Researcher: A phenylalanine on one of the target's helices stands out at this site, among histidines, arginines and a tryptophan. The target is 4-carboxymuconolactone decarboxylase from Rhizobium, and the binder is a 68-residue minibinder.

Target sequence: MTMAISSRIAFPDEGAMSEDQLRVRDEIARGPRGGVRGPLRLLLHTPQIAQRVQALGEVLRWGTTLSKTTVEVSILLTARETRADYVWHFHSALAAREDLLSFAALEDLSHGRIPDELSENERVIAAFVLALFADDHIGDAQLAGVVEHIGEAGLIELLCLVGYYHIGGYIAAVAELRHSNDV

Starting binder: SRKNTPAENEALEAEIAVLFSQILALIDQLGAKPADGKEYEDAFKNAPNKEDAIEVLKKARDMLEAQL

The predicted pose of the binder on its target:
């Protein structure tokens, strides 16, 4: 194996995992993720929390009313905000491979710019996510605009998605999770 | 032939992520739309497996580096 994942927080030892850690790892692997990666590996230190976080994440990634592009843009902007390089690199490659965002759009997002290629709906949502990170009040007009595009349910899903990726983002940032060679 | 193990898939995913981060950094350094970028985007999204996707990204990186 020429590439590895580095972390300053030790991953749980595969050979010494508790029964609860193994159960949650296997639950994640049987789900749409297909395996335990990144912040979820570290969450296995606390399997009770890992189970609930991964279940919430599954709904937020695959079970909302939000478009796939909206989900990935929101994840990318949140990963940038938390400086979660692992999460950003994983999801940027995913978005390109699934034909959701061009390389140019991903370069814009890496600098906090809203890509021109996004639809009006997607641009309104991206601007709202960036406003969540700003040190300022969300105005009534902006809030109403988001609700008009995605409804109250979509707004709550979006807020939960952003909040959820702060959990993973803080873990990844503190752990300094990154892809590296075995050198 | 055989399916990759979880560990093999993680290694391929890691290589893709590293190459992709290098490509975005090169696009940023170039400051303008790189030549032939659309061709490599199409090849990457249409690659039938991760190994082929990696080879596309390596070629894209080499092409972008040549424009510096």
């Amino acid at each position: 194996m020429t590439m590895a994942i580095s972390s300053r927080i030790a991953f749980p030892d595969e050979g010494a995992m508790s029964e609860d850690q193994l159960r949650v790892r296997d639950e994640i692997a049987r789900g749409p993720r297909g395996g335990v990666r990144g912040p979820l590996r570290l969450l296995l230190h606390t399997p009770q929390i890992a189970q609930r976080v991964q279940a919430l994440g599954e709904v937020l990634r695959w079970g909302t009313t939000l478009s796939k592009t909206t989900v990935e843009v929101s994840i990318l902007l949140t990963a940038r905000e938390t400086r979660a390089d692992y999460v950003w690199h994983f999801h940027s490659a995913l978005a390109a491979r699934e034909d959701l965002l061009s390389f140019a759009a991903l370069e814009d997002l890496s600098h906090g710019r809203i890509p021109d290629e996004l639809s009006e709906n997607e641009r309104v949502i991206a601007a709202f996510v960036l406003a969540l990170f700003a040190d300022d009040h969300i105005g009534d007009a902006q809030l109403a605009g988001v609700v008009e595009h995605i409804g109250e349910a979509g707004l709550i899903e979006l807020l939960c998605l952003v909040g959820y990726y702060h959990i993973g983002g803080y873990i990844a940032a503190v752990a300094e999770l990154r892809h590296s060679n075995d050198v | 032939s055989r399916k990759n193990t979880p560990a093999e898939n993680e290694a391929l995913e890691a290589e893709i992520a590293v190459l992709f981060s290098q490509i975005l950094a090169l696009i940023d350094q170039l400051g303008a739309k790189p030549a032939d970028g659309k061709e490599y985007e199409d090849a990457f999204k249409n690659a039938p497996n991760k190994e082929d996707a990696i080879e596309v990204l390596k070629k894209a990186r080499d092409m972008l580096e040549a424009q510096l």

What are the comparisons based on?

Modeller: All structures and changes in binding here are computed from modelled interfaces, not measured.

Researcher: Binder Phe44, on helix 2, rests against target Ala96, Arg97 and Phe103, and its backbone hydrogen-bonds to Arg97. What does F44Y do?

Modeller: It scores far below the starting design, so Phe44 stays. The variant has no reliably predicted pose, so I can only guess that the added hydroxyl suits this spot poorly.

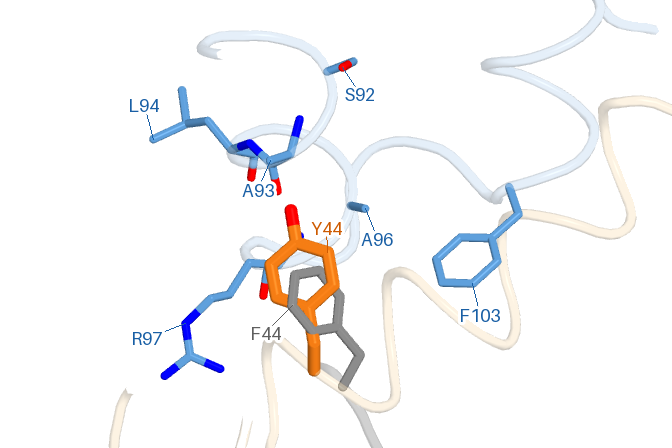
F44Y overlaid on the earlier design's pose near target Ala96, Arg97 and Phe103, with the old side chain gray, the new one orange and target residues blue. Dashes in these pictures mark polar contacts in a single prediction; the text counts only contacts that most of the models share.

Researcher: Ser21, on binder helix 1, lies against target His89. How does S21N fare?

Modeller: It is predicted to stabilize the complex greatly and becomes the best design so far. Asn21 still touches His89, and it hydrogen-bonds to target Trp88, Ser92 and the His89 backbone. Its longer amide, both donor and acceptor, probably reaches partners that serine cannot.

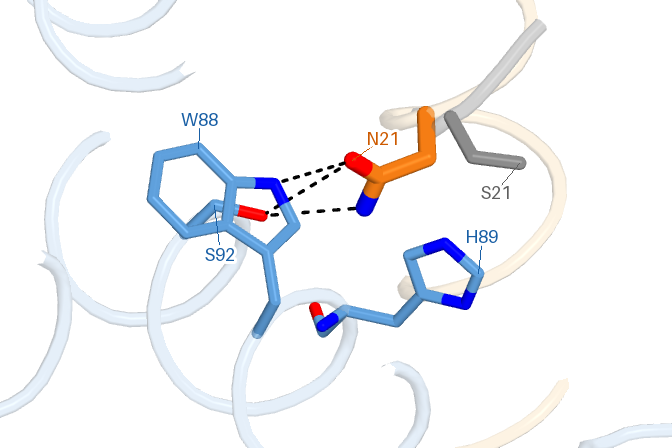
S21N beside target Trp88, His89 and Ser92.

Researcher: Binder Ile16, also on helix 1, only grazes target Ala93. What about I16W?

Modeller: That variant scores far below the best design so far and is dropped. Trp16 reaches target Arg97, which does not explain the loss; the bulky ring may fit poorly at this edge.

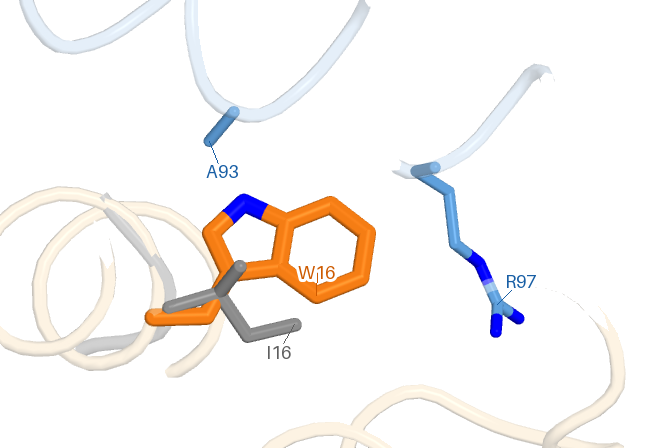
I16W with target Ala93 and Arg97.

Researcher: And A14F, where the binder's helix 1 alanine meets target Met3 and His179?

Modeller: It is predicted to destabilize the complex, so Ala14 remains. The phenylalanine keeps both neighbours and adds target Ala4 and Ile5. Touching more residues need not mean fitting better, and the space may suit something smaller.

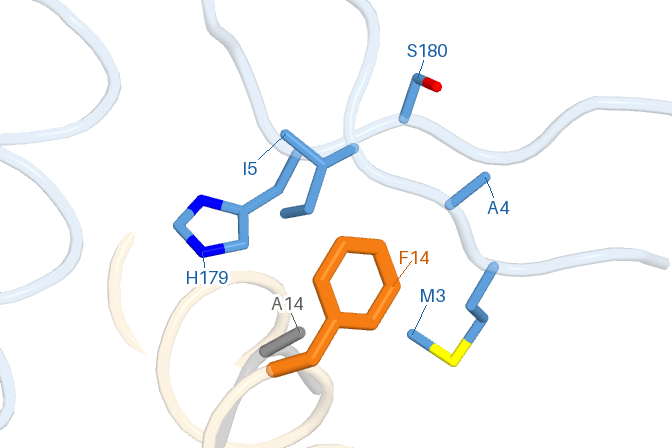
A14F among target Met3, Ala4, Ile5 and His179.

Researcher: F44L replaces the binder ring lying against target Ala96, Arg97 and Phe103. What happens?

Modeller: It scores below the best design so far and is not kept. Leu44 touches the same residues, but the backbone hydrogen bonds from binder positions 44 and 47 to target Arg97 disappear. Leucine seems to supply the nonpolar character without quite the shape.

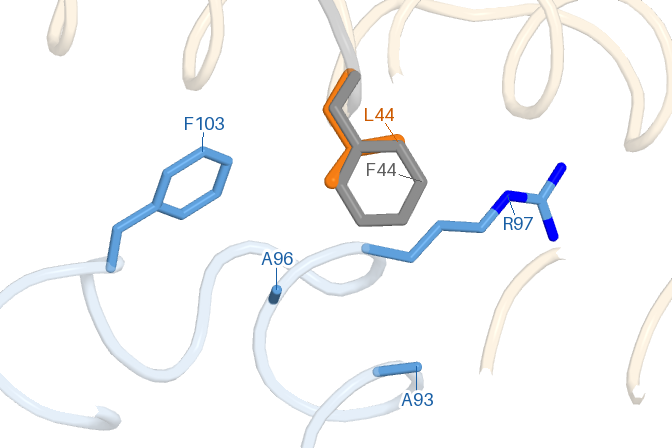
F44L against target Ala96, Arg97 and Phe103.

Researcher: Binder Glu41, on helix 2, contacts target Ser102 and Phe103 and hydrogen-bonds to the Phe103 backbone. What comes of E41V?

Modeller: A large destabilization is predicted, and Glu41 is retained. Val41 touches only Phe103, and binder Phe44 loses contact with that ring. Valine's side chain cannot accept a hydrogen bond, so a likely anchor is gone.

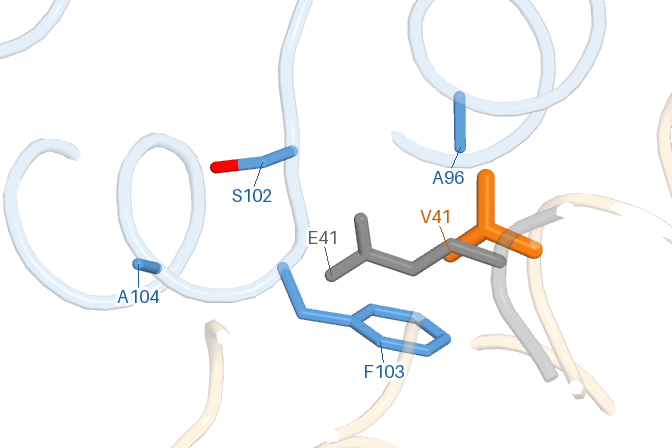
E41V near target Ser102 and Phe103.

Researcher: Further along helix 2, binder Lys45 forms a salt bridge with target Asp99. How does K45V compare?

Modeller: It scores above the best design so far and is carried forward with S21N. Val45 still touches Asp99, without the salt bridge, and its backbone hydrogen-bonds to target Arg97. Perhaps the charge pair is worth little, and a compact side chain lets the backbone settle against the target.

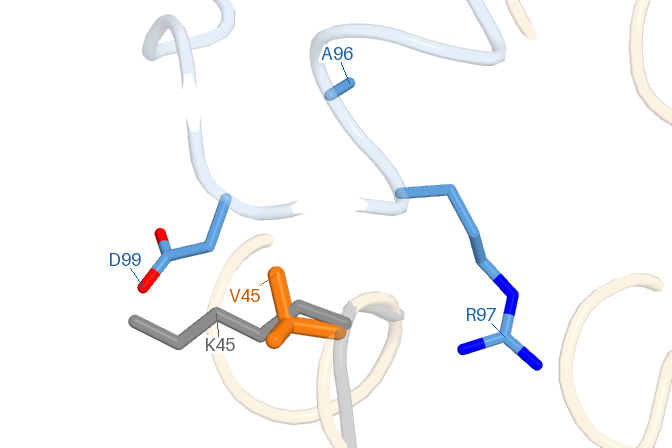
K45V with target Ala96, Arg97 and Asp99.

Researcher: What about E41Y, at the binder glutamate that touches target Ser102 and bonds to the Phe103 backbone?

Modeller: It falls far below the best design so far and is set aside. Tyr41 spreads over target Ala96, Leu101, Ser102 and Phe103, hydrogen-bonding to Asp99 and the Leu101 backbone. As with valine, though, the Phe103 backbone bond is lost and binder Phe44 parts from Phe103. The new contacts apparently cannot compensate.

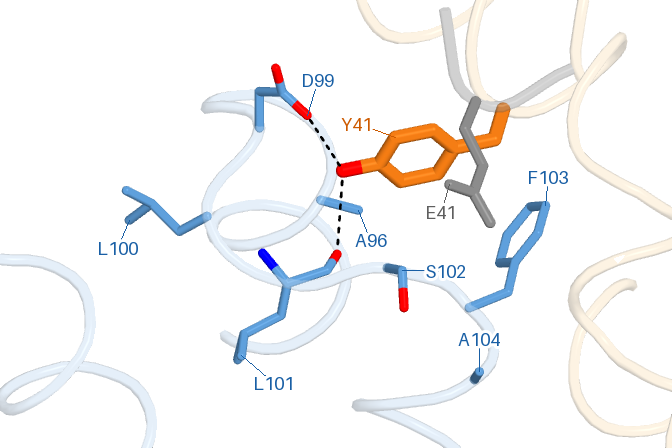
E41Y among target Ala96, Asp99, Leu101, Ser102 and Phe103.

Researcher: Binder Phe20, on helix 1, nestles among target Ser92, Ala93, Ala96, Phe103 and Leu106. What is the prediction for F20Y?

Modeller: It is expected to destabilize the complex, so Phe20 stays. Tyr20 has the same neighbours, but other contacts lapse, including binder Phe44 with target Phe103. The hydroxyl is probably costly in such nonpolar surroundings.

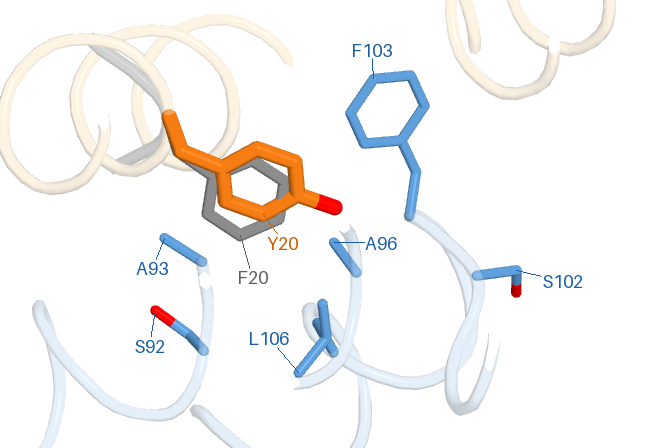
F20Y surrounded by target Ser92, Ala93, Ala96, Phe103 and Leu106.

Researcher: On helix 3, binder Lys50 just brushes target Arg97. And K50R?

Modeller: It scores about level with the best design so far, which keeps Lys50. Arginine makes equally faint contact, so this position is probably too peripheral for a same-charge substitution to matter.

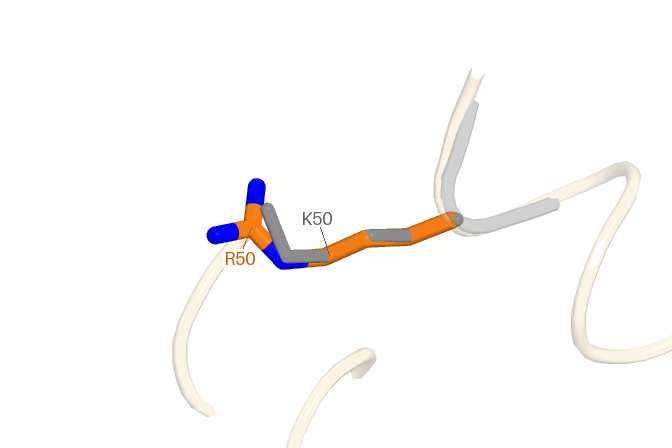
K50R, with no target residue near enough to draw.

Researcher: Binder Asn21 hydrogen-bonds to target Trp88, Ser92 and the His89 backbone. Where does N21M land?

Modeller: Below the best design so far, leaving Asn21 in place. Methionine leans on His89 but makes none of those bonds, which suggests that asparagine's advantage lies in its polar end.

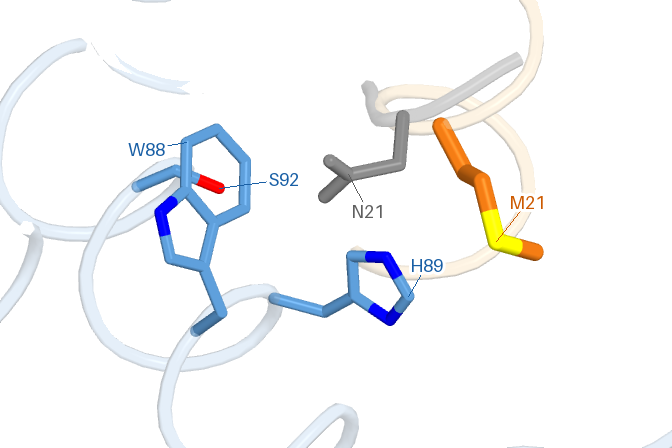
N21M beside target Trp88, His89 and Ser92.

Researcher: F44Q puts an amide where the binder's ring meets target Ala96, Arg97 and Phe103. What follows?

Modeller: The substitution is predicted to destabilize the complex severely and is discarded. Gln44 hydrogen-bonds to the Ala96 backbone and keeps its own backbone bond to Arg97, but the packing is gone. Alongside tyrosine and leucine, this suggests that adding polarity here costs more than changing nonpolar shape.

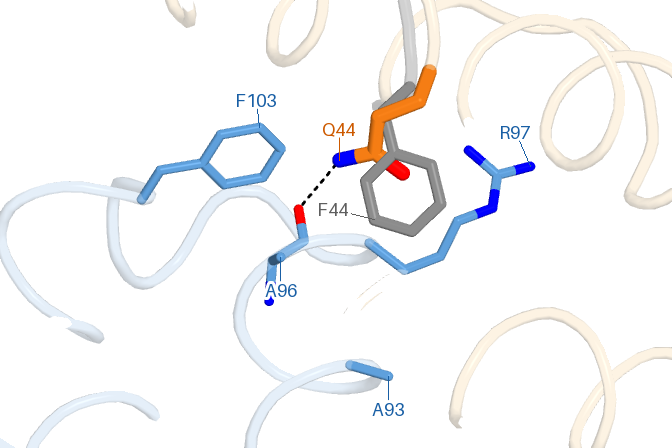
F44Q near target Ala96, Arg97 and Phe103.

Researcher: How about I16Y, at the binder isoleucine that skims target Ala93?

Modeller: It scores far below the best design so far, so Ile16 remains. Tyr16 sits more fully against Ala93, and the contacts offer no clear cause. Since tryptophan fares similarly, large aromatics seem unsuited here.

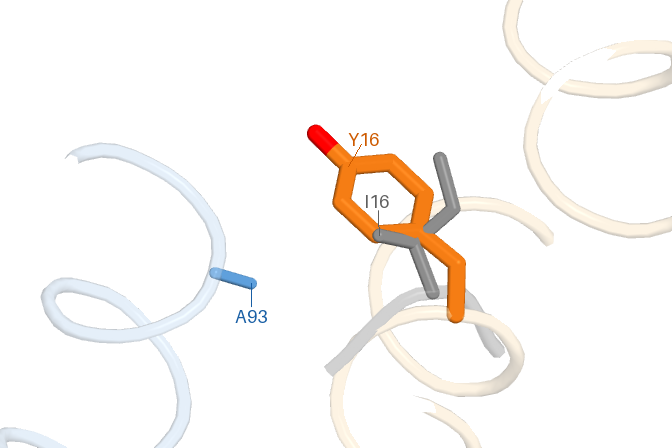
I16Y next to target Ala93.

Researcher: Binder Gly37, in helix 2, has no consistent contact with the target. What does G37Y do?

Modeller: It is predicted to stabilize the complex and joins S21N and K45V in the best design so far. Tyr37 lies against target Phe103, plausibly covering more of that ring. Replacing a flexible glycine may also steady the helix.

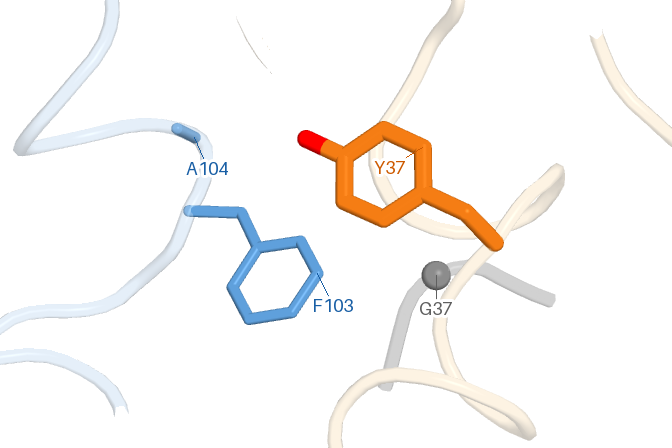
G37Y with target Phe103 and Ala104.

Researcher: A14S adds a hydroxyl to the binder alanine touching target Met3 and His179. How does it score?

Modeller: About the same as the best design so far, and Ala14 is kept. Ser14 preserves both contacts and hydrogen-bonds to His179. That bond may merely repay the cost of taking the hydroxyl out of water.

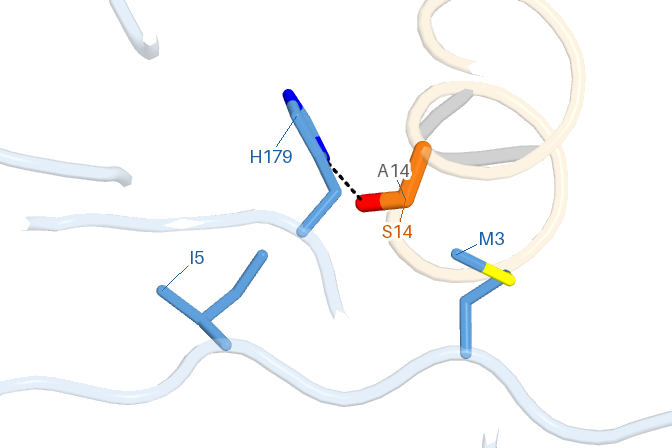
A14S near target Met3, Ile5 and His179.

Researcher: And Y37W, at the binder tyrosine resting on target Phe103?

Modeller: The prediction is a strongly destabilized complex, so Tyr37 stays. Trp37 also touches Phe103, so the contacts leave the difference unexplained. The broader ring may be harder to accommodate.

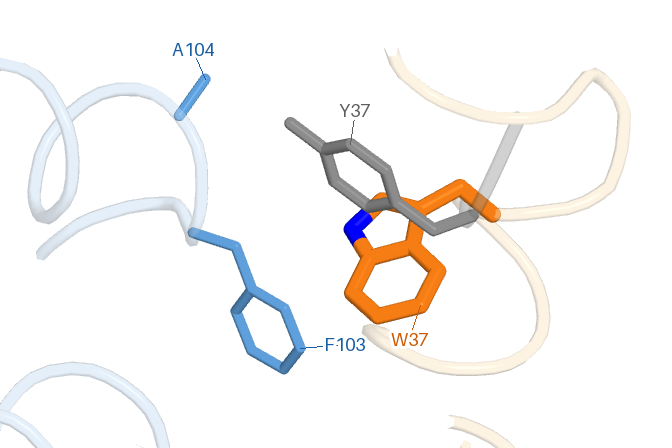
Y37W beside target Phe103 and Ala104.

Researcher: Binder Glu10, on helix 1, lies against target Arg37. What about E10D?

Modeller: Predicted stability is essentially unchanged, and Glu10 is retained. Asp10 gains a salt bridge with Arg37 while binder Glu13 loses its own, so one pairing probably just replaces the other.

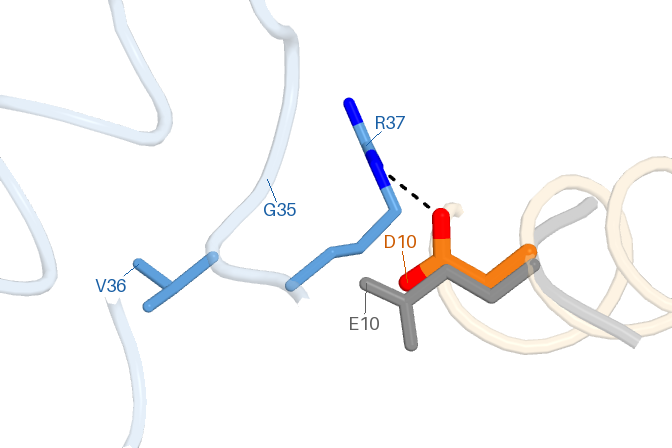
E10D with target Gly35, Val36 and Arg37.

Researcher: Which design is best overall?

Modeller: The one carrying S21N, K45V and G37Y. It scores far above the start, and its interface is confidently predicted.

Its sequence: SRKNTPAENEALEAEIAVLFNQILALIDQLGAKPADYKEYEDAFVNAPNKEDAIEVLKKARDMLEAQL

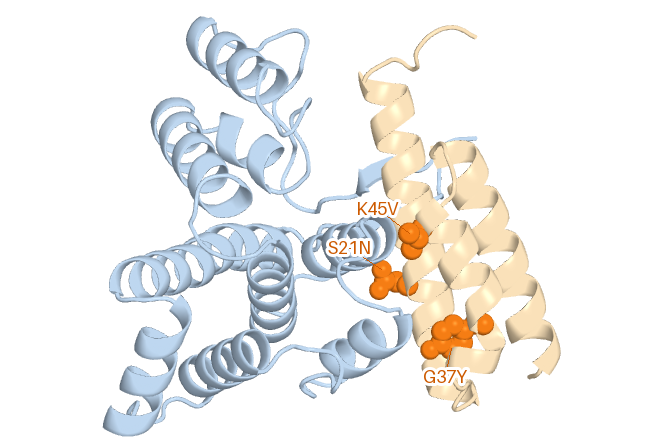
The whole final complex, with the target pale blue, the binder pale orange and the S21N, G37Y and K45V side chains as orange spheres.

Researcher: What does this target want from a binder?

Modeller: The predictions favor enclosing target Phe103 with binder Phe20, Ile23, Leu24, Ile27, Tyr37 and Phe44, although the isoleucines and leucine there are supported by contacts alone. They also favor well-placed polar groups: binder Asn21 facing target Trp88, His89 and Ser92, and binder Glu41 reaching the target's Phe103 backbone. On the binder, valine is preferred to lysine at 45, and a small residue suits 14, while 10 and 50 tolerate conservative substitutions.

They disfavor tyrosine at binder position 20, replacing Phe44 (especially with something more polar), methionine at 21, valine or tyrosine at 41, large aromatics at 14 or 16, and tryptophan at 37. Extra contacts help, it seems, only when the side chain's size and polarity fit its surroundings.